The site on this Bacillus group-specific protein posed a mixed chemical problem. It was built largely from strands, with aromatic and other hydrophobic side chains lying among charged ones. A binder covering such a surface has to bury the greasy parts while replacing the hydrogen bonds that polar groups would otherwise make with water.

Target sequence: MKVQRIQEKIDKLYYWDAWVTKLACDYFGDEVILIFKDGDDDVTLQFSGCYKIDFKHSMGYVKEKPIKTFTHEQLPYFLHDIEIGEIEKEGLKLYTCKIIMPPMNLEIWCKDIKIER

Starting minibinder, 75 residues: QALSEAPPDEDSSYVRLEKADGDELVLPAEGVSLSIDKEEDVLILRAADGTVYEFTREEAEREEITTPLNKPKPQ

Co-folded model of the target and the binder:
Amino acid sequence: MKVQRIQEKIDKLYYWDAWVTKLACDYFGDEVILIFKDGDDDVTLQFSGCYKIDFKHSMGYVKEKPIKTFTHEQLPYFLHDIEIGEIEKEGLKLYTCKIIMPPMNLEIWCKDIKIER
Amino acid sequence: QALSEAPPDEDSSYVRLEKADGDELVLPAEGVSLSIDKEEDVLILRAADGTVYEFTREEAEREEITTPLNKPKPQ
């Protein structure tokens, strides 16, 4: 599947600020599942054949607030951006998926991306 | 300690790692990072306090972020 085709399918999901309800990495990260809400529906992004998974939480900084006020409530994750790319490493073509869903940034390298609703 | 998880604060998110031996590690999600690299065969989990947990494939089964059970509603 071409990068552009996958990106177009994702863009049609209208995911801006969607509530992420699940992120799970199974089998030492070979498979990753991300679920978010679209109204009453669940949308699932399934990443398989994963070679790298990396996520980082910010400390929840908001410019005008002290750090200790950012720790309360452990805010839910909301999708802001999903960017599909590709990389070739040692003869292997992989998709890259960079996801901004504050307070987390996530990057996944994988062989396949499936969208289910 | 199967019945005793980190306290479920319904307004909080947690990172959960299930170990191969049946035990689990649960951390508040704030400040946590995770890196899995298949070529290096390593999972590194860094807690907000700087504690580093390192696992191989044989030691870790599943990692999951638990989000709040109910979406906070604006008033």

All structures and binding outcomes here were computational predictions, and none was measured. Each candidate carried edits to the binder and was compared with the working design, meaning the best variant up to that point.

## Candidate 1: Pro68Glu + Lys71Phe

Grafting Pro68Glu + Lys71Phe onto the starting design greatly improved its predicted grip. Both positions lay in the binder's last strand, and neither had made steady contact before. Glu68 formed a salt bridge with target Lys22 and rested against Ala24. Phe71 nestled among target Val20, Thr21, Tyr77, Met101 and Met104, with backbone hydrogen bonds to Trp19 and Thr21.

The binder also shifted, giving up contacts such as that of its Val15 with target Phe55. An aromatic ring plausibly suited the largely hydrophobic patch better than lysine, although this pair alone could not divide the credit. This became the working design.

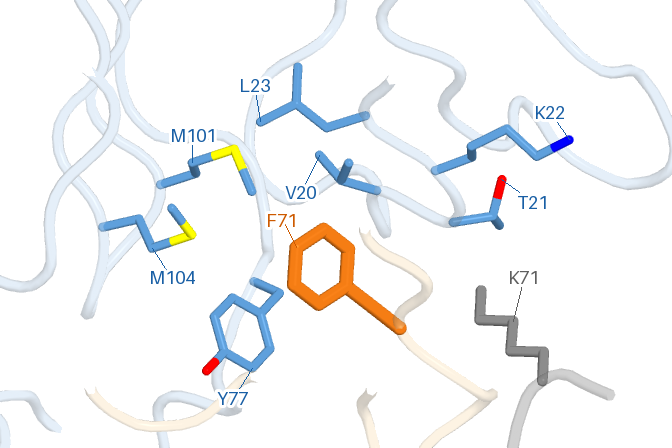
Lys71Phe near target Val20, Thr21, Tyr77, Met101 and Met104, with the old binder laid onto the new pose, the old side chain gray, the new one orange and target residues blue. Each close-up shows one of several predicted models, with close polar atoms joined by dashes; the discussion ignores those that don't recur across predictions.

## Candidate 2: Ala60Ile

The Ala60Ile variant showed sharply reduced predicted binding. In the binder's helix, alanine had only grazed target Tyr27 and Phe28. Isoleucine pressed against both, but binder Leu43 lost its contact with target Phe28. The bulky, branched side chain may have disturbed the packing around that ring, and alanine was kept.

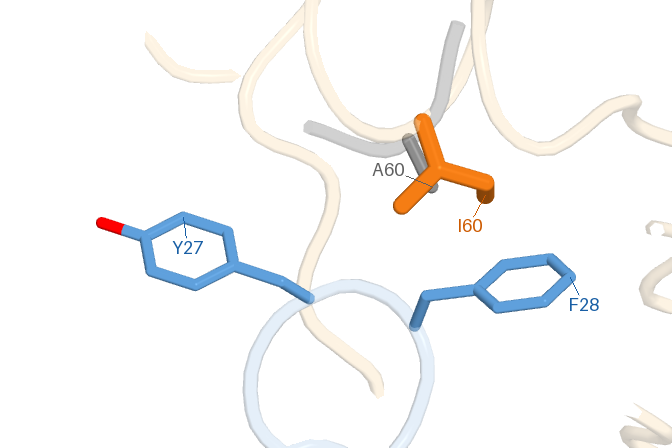
Ala60Ile beside target Tyr27 and Phe28.

## Candidate 3: Leu69Phe

The Leu69Phe variant was predicted to gain affinity. Leucine, in the last strand, had paired its backbone with target Leu23 and touched Met104. Phenylalanine kept both interactions and added packing against Leu23, probably filling this hydrophobic spot more completely. The edit joined the working design.

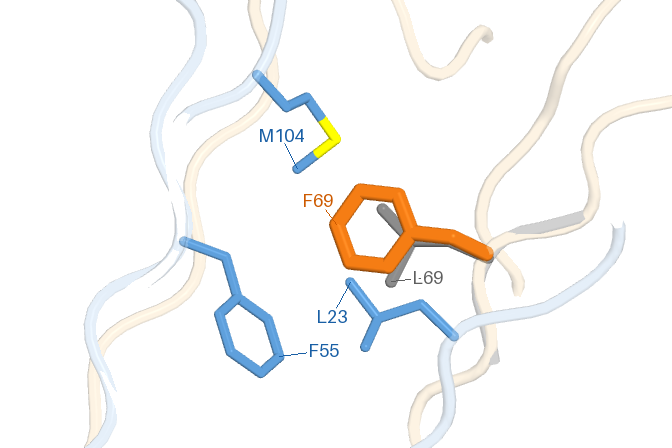
Leu69Phe with target Leu23, Phe55 and Met104.

## Candidate 4: Phe71Lys

Under Phe71Lys, computed affinity fell steeply. The ring's packing and the backbone bonds to target Trp19 and Thr21 disappeared, lysine found no steady partner, and the binder shifted. Because Glu68 and Phe69 were still present, this comparison isolated the importance of Phe71, which stayed.

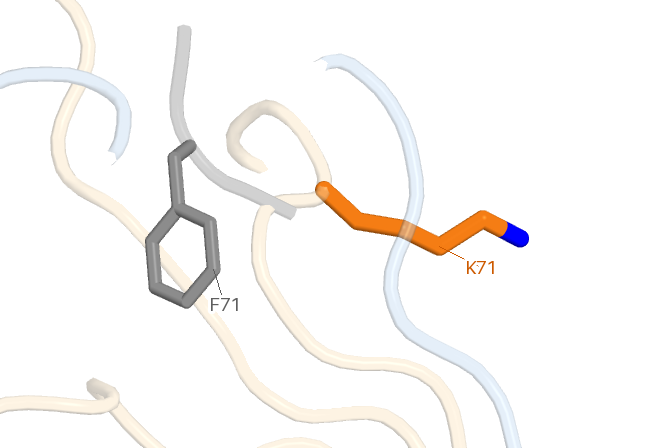
Phe71Lys with the old binder laid onto the new pose and no target residue near enough to draw.

## Candidate 5: Glu63Ile + Phe71Lys

In the Glu63Ile + Phe71Lys mutant, modelled binding was greatly diminished. Helix position 63, previously without steady contact, gained a backbone hydrogen bond to target Cys25 in a shifted pose. Lys71 only brushed target Trp19. The new bond apparently could not replace the lost aromatic packing, and neither edit was kept.

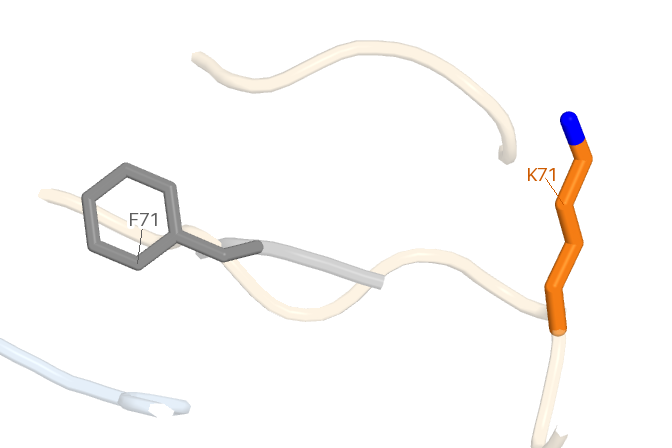
Phe71Lys, with the old binder superimposed on the new pose and no target residue within drawing range.

## Candidate 6: Ile36His + Asp37Val

Adding Ile36His + Asp37Val to the working design loosened its predicted grip. In the binder's third strand, histidine retained isoleucine's contacts with target Phe28 and Ile53 and added a hydrogen bond to the Phe28 backbone. Position 37 stayed marginal, near target Tyr51 and Lys52. A polar ring between hydrophobic neighbours may have cost more than its bond repaid, but the edits were not separated. Both were dropped.

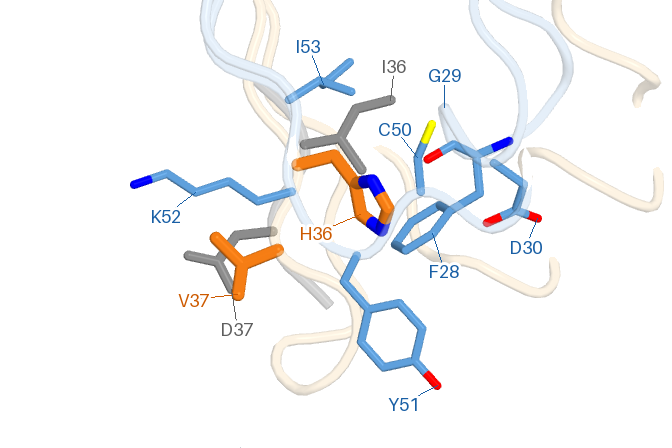
Ile36His + Asp37Val near target Phe28, Tyr51, Lys52 and Ile53.

## Candidate 7: Ala29Glu + Ser33Glu

The Ala29Glu + Ser33Glu variant showed weaker predicted binding. Loop residue 29 traded its backbone bond to target His57 for packing and a hydrogen bond with Tyr77, which binder Ser13 no longer touched. In the third strand, Glu33 lay against target Lys56 as serine had, without a salt bridge. The added charges may have been poorly compensated, and neither was carried forward.

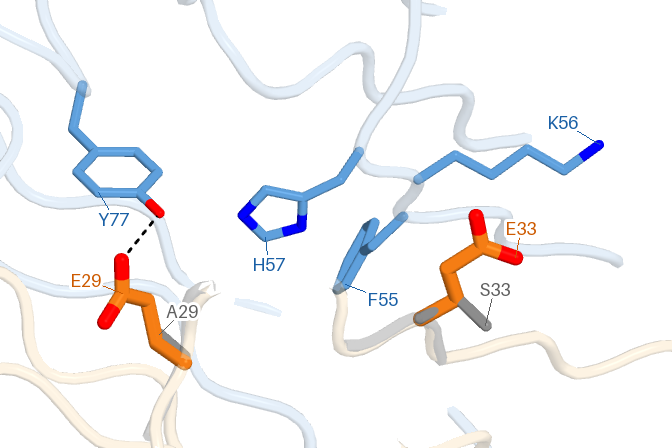
Ala29Glu + Ser33Glu with target Phe55, Lys56, His57 and Tyr77.

## Candidate 8: Leu34His

The Leu34His variant was expected to keep about the same affinity. Both residues rested on target Phe55 and paired with its backbone. This third-strand position may have depended more on its main chain than on a strictly hydrophobic side chain. The working design retained leucine.

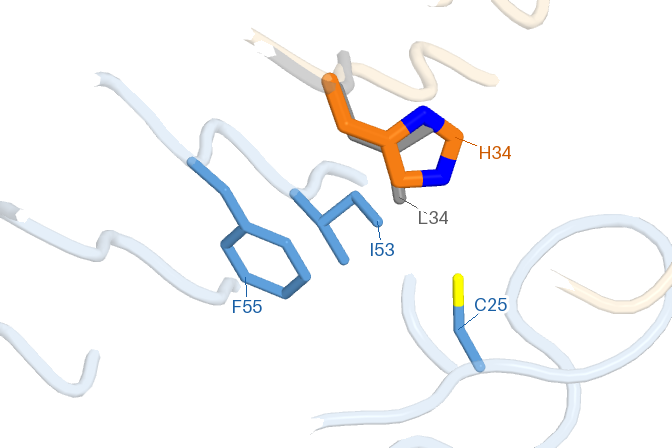
Leu34His beside target Cys25, Ile53 and Phe55.

## Candidate 9: Ile36Val + Phe69Asn

With Ile36Val + Phe69Asn, predicted affinity dropped sharply. Ile36 had covered target Phe28 and Ile53, while Phe69 had covered target Leu23 and Met104. The variant could not be placed reliably, so its contacts were unknown. Trimming one hydrophobic side chain and making another polar may have weakened both strand pairings at once. The pair was set aside.

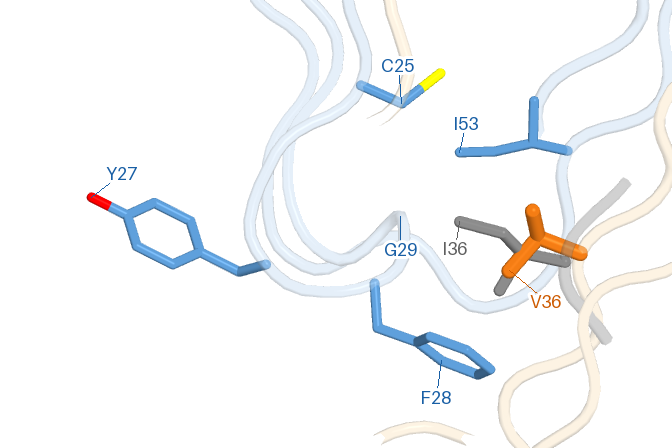
Ile36Val with target Cys25, Tyr27, Phe28, Gly29 and Ile53.

## Candidate 10: Ala29Gln + Phe69Trp

For the Ala29Gln + Phe69Trp mutant, computed binding was diminished. Gln29 kept the backbone bond to target His57 and reached Tyr77, which again lost contact with binder Ser13. Trp69 preserved phenylalanine's contacts and also touched target Phe55. The indole may have been too large, or the longer residue 29 may have intruded. Neither edit was kept.

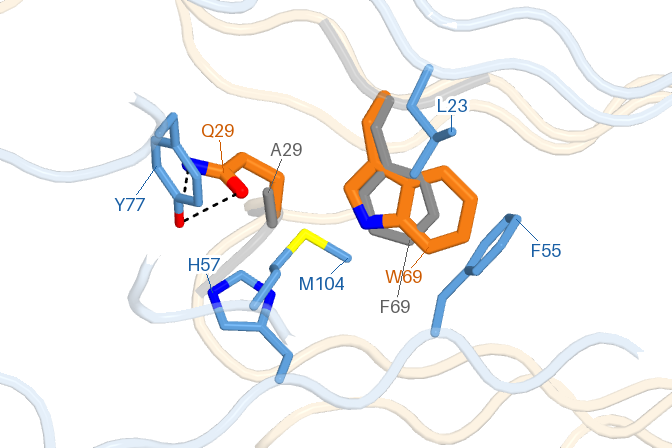
Ala29Gln + Phe69Trp among target Leu23, Phe55, His57, Tyr77 and Met104.

## Candidate 11: Phe69Val

Putting Phe69Val into the working design greatly loosened its modelled grip. Valine still paired with target Leu23 and touched Leu23, Met104 and now Phe55, so its partners alone did not explain the loss. A small side chain probably buried less of the same surface, and binder Phe71 also lost its backbone bond to target Trp19. Phe69 stayed.

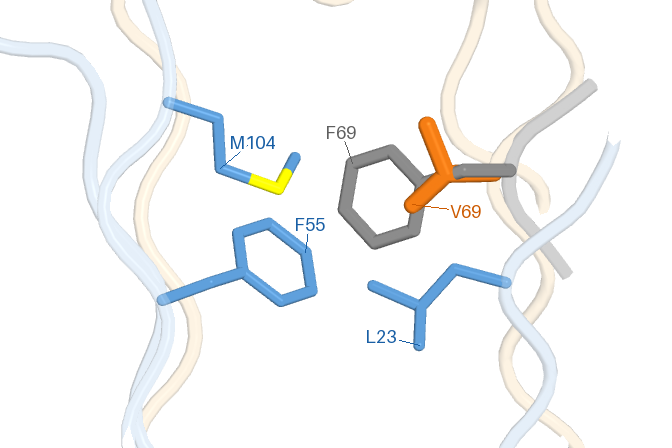
Phe69Val against target Leu23, Phe55 and Met104.

## Candidate 12: Val32Glu + Phe55Trp

The Val32Glu + Phe55Trp variant showed much weaker predicted binding. Loop residue 32 kept its backbone bond to target His57, and the binder's own residue 55, in its fifth strand, still only skimmed target Phe28. The contacts did not explain the result, though strain within the binder's fold was one possibility. Both edits were dropped.

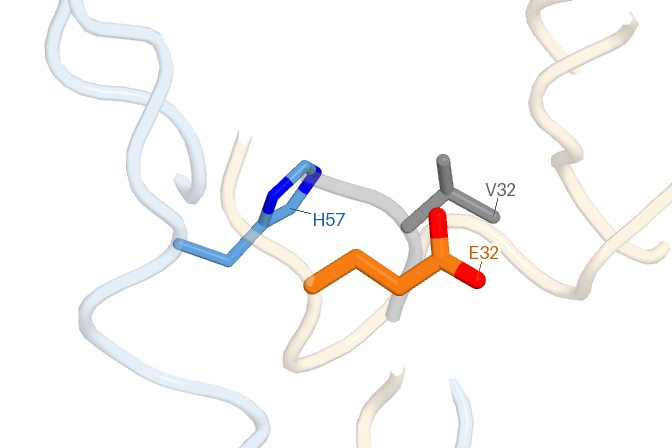
Val32Glu beside target His57.

## Candidate 13: Ser33Gln

The Ser33Gln variant was predicted to roughly match the working design's affinity. Glutamine stayed against target Lys56 and added a hydrogen bond to Asp54. Such a bond may merely replace one to water, and serine was retained.

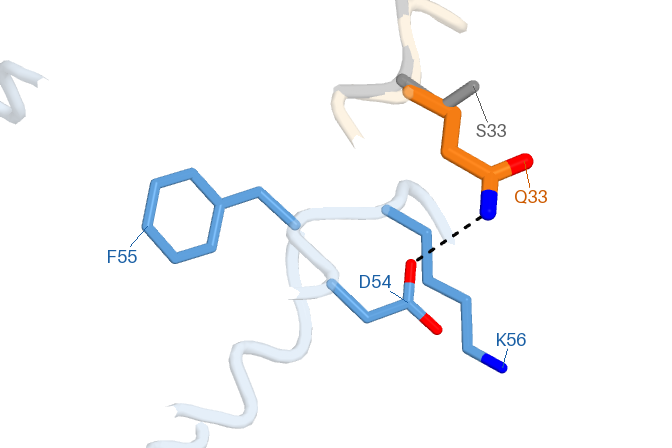
Ser33Gln with target Asp54, Phe55 and Lys56.

## Candidate 14: Val42Glu

Under Val42Glu, computed affinity held about steady. This fourth-strand position hardly reached target Phe28 with either side chain, so it was probably too peripheral for the charge to matter. The working design was unchanged.

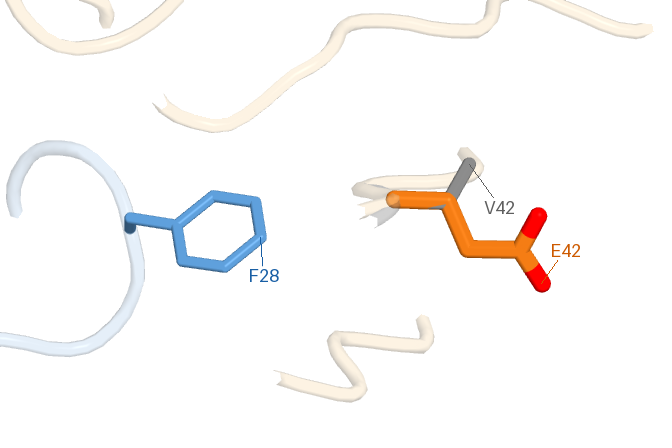
Val42Glu near target Phe28.

## Candidate 15: Thr67Val + Phe71Lys

In the Thr67Val + Phe71Lys mutant, predicted binding was severely diminished. Valine preserved threonine's backbone bond from the last strand to target Cys25, but Lys71 had no steady contact and the pose moved. Losing Phe71 was the likely cause, given its effect alone, and the pair was discarded.

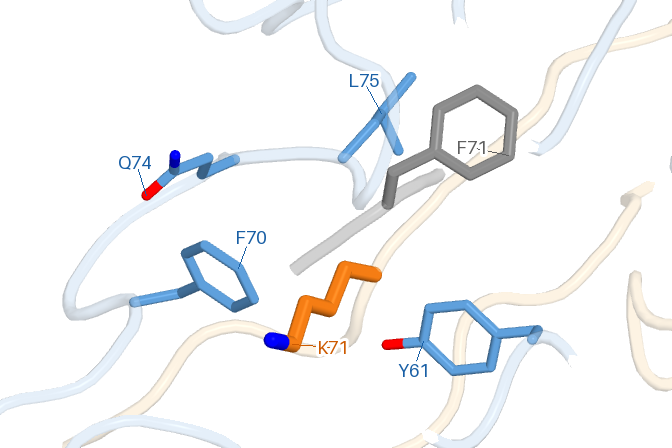
Phe71Lys with target Tyr61, Phe70, Gln74 and Leu75, the old binder laid onto the new pose.

## Candidate 16: Thr66Glu + Phe71Lys

Grafting Thr66Glu + Phe71Lys onto the working design greatly weakened its predicted hold. In the last strand, Thr66 had rested on target Asp26, whereas glutamate only grazed Leu23. Lys71 leaned on target Trp19, which apparently could not substitute for a ring seated in the hydrophobic patch. Neither edit was kept.

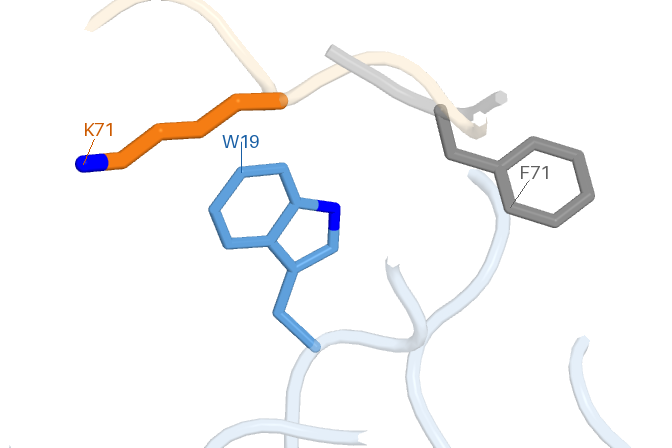
Phe71Lys beside target Trp19, with the old binder superimposed on the new pose.

## Candidate 17: Glu64Lys + Ile65Pro

The Glu64Lys + Ile65Pro variant showed essentially unchanged modelled binding. Loop residue 64 lay against target Tyr27 with either charge. Proline added packing on that tyrosine and kept the backbone bond to it, presumably through its carbonyl, since proline has no amide hydrogen. The loop tolerated the pair, but the working design stayed as it was.

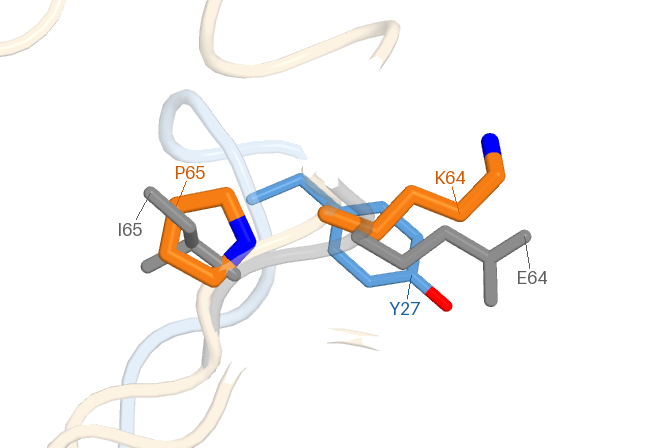
Glu64Lys + Ile65Pro beside target Tyr27.

## The resulting design and its interface

The best of the series was candidate 3, which carried Pro68Glu + Leu69Phe + Lys71Phe and was predicted to bind far better than the start.

Final sequence: QALSEAPPDEDSSYVRLEKADGDELVLPAEGVSLSIDKEEDVLILRAADGTVYEFTREEAEREEITTEFNFPKPQ

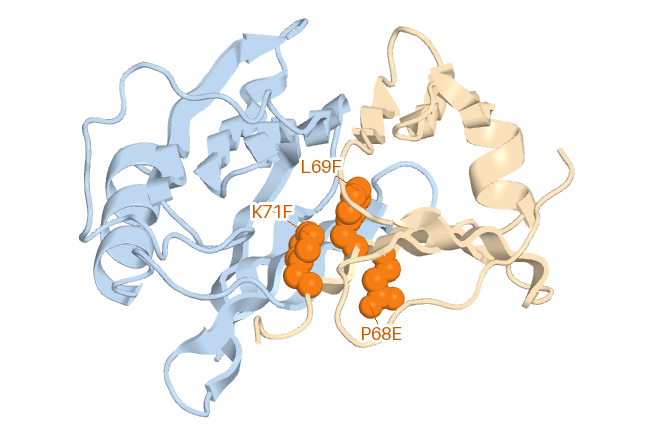
The final complex, with the target pale blue, the binder pale orange and side chains that differ from the start as orange spheres.

The predictions favored a binder that paired backbones with two stretches of the target. Binder residues 67, 69 and 71 bonded to target Cys25, Leu23 and Thr21, while binder residues 34 and 36 bonded to target Phe55 and Ile53. The clearest side-chain preferences were phenylalanine at 71, against target Val20, Tyr77, Met101 and Met104, and phenylalanine at 69, where it beat leucine and far outdid valine. Glu68 complemented target Lys22, and hydrophobic Ile36 suited target Phe28 and Ile53, although neither was tested alone.

Binder positions 33, 34, 42, 64 and 65 each accepted a substitution with little predicted effect, and extra hydrogen bonds or contacts were no guarantee of improvement. The predictions favored keeping position 60 small beside target Tyr27 and Phe28, and avoiding lysine at 71 or a small side chain at 69. Less certainly, because the edits came in pairs, they also argued against long polar residues at 29, histidine at 36, tryptophan at 69, and Val32Glu together with Phe55Trp.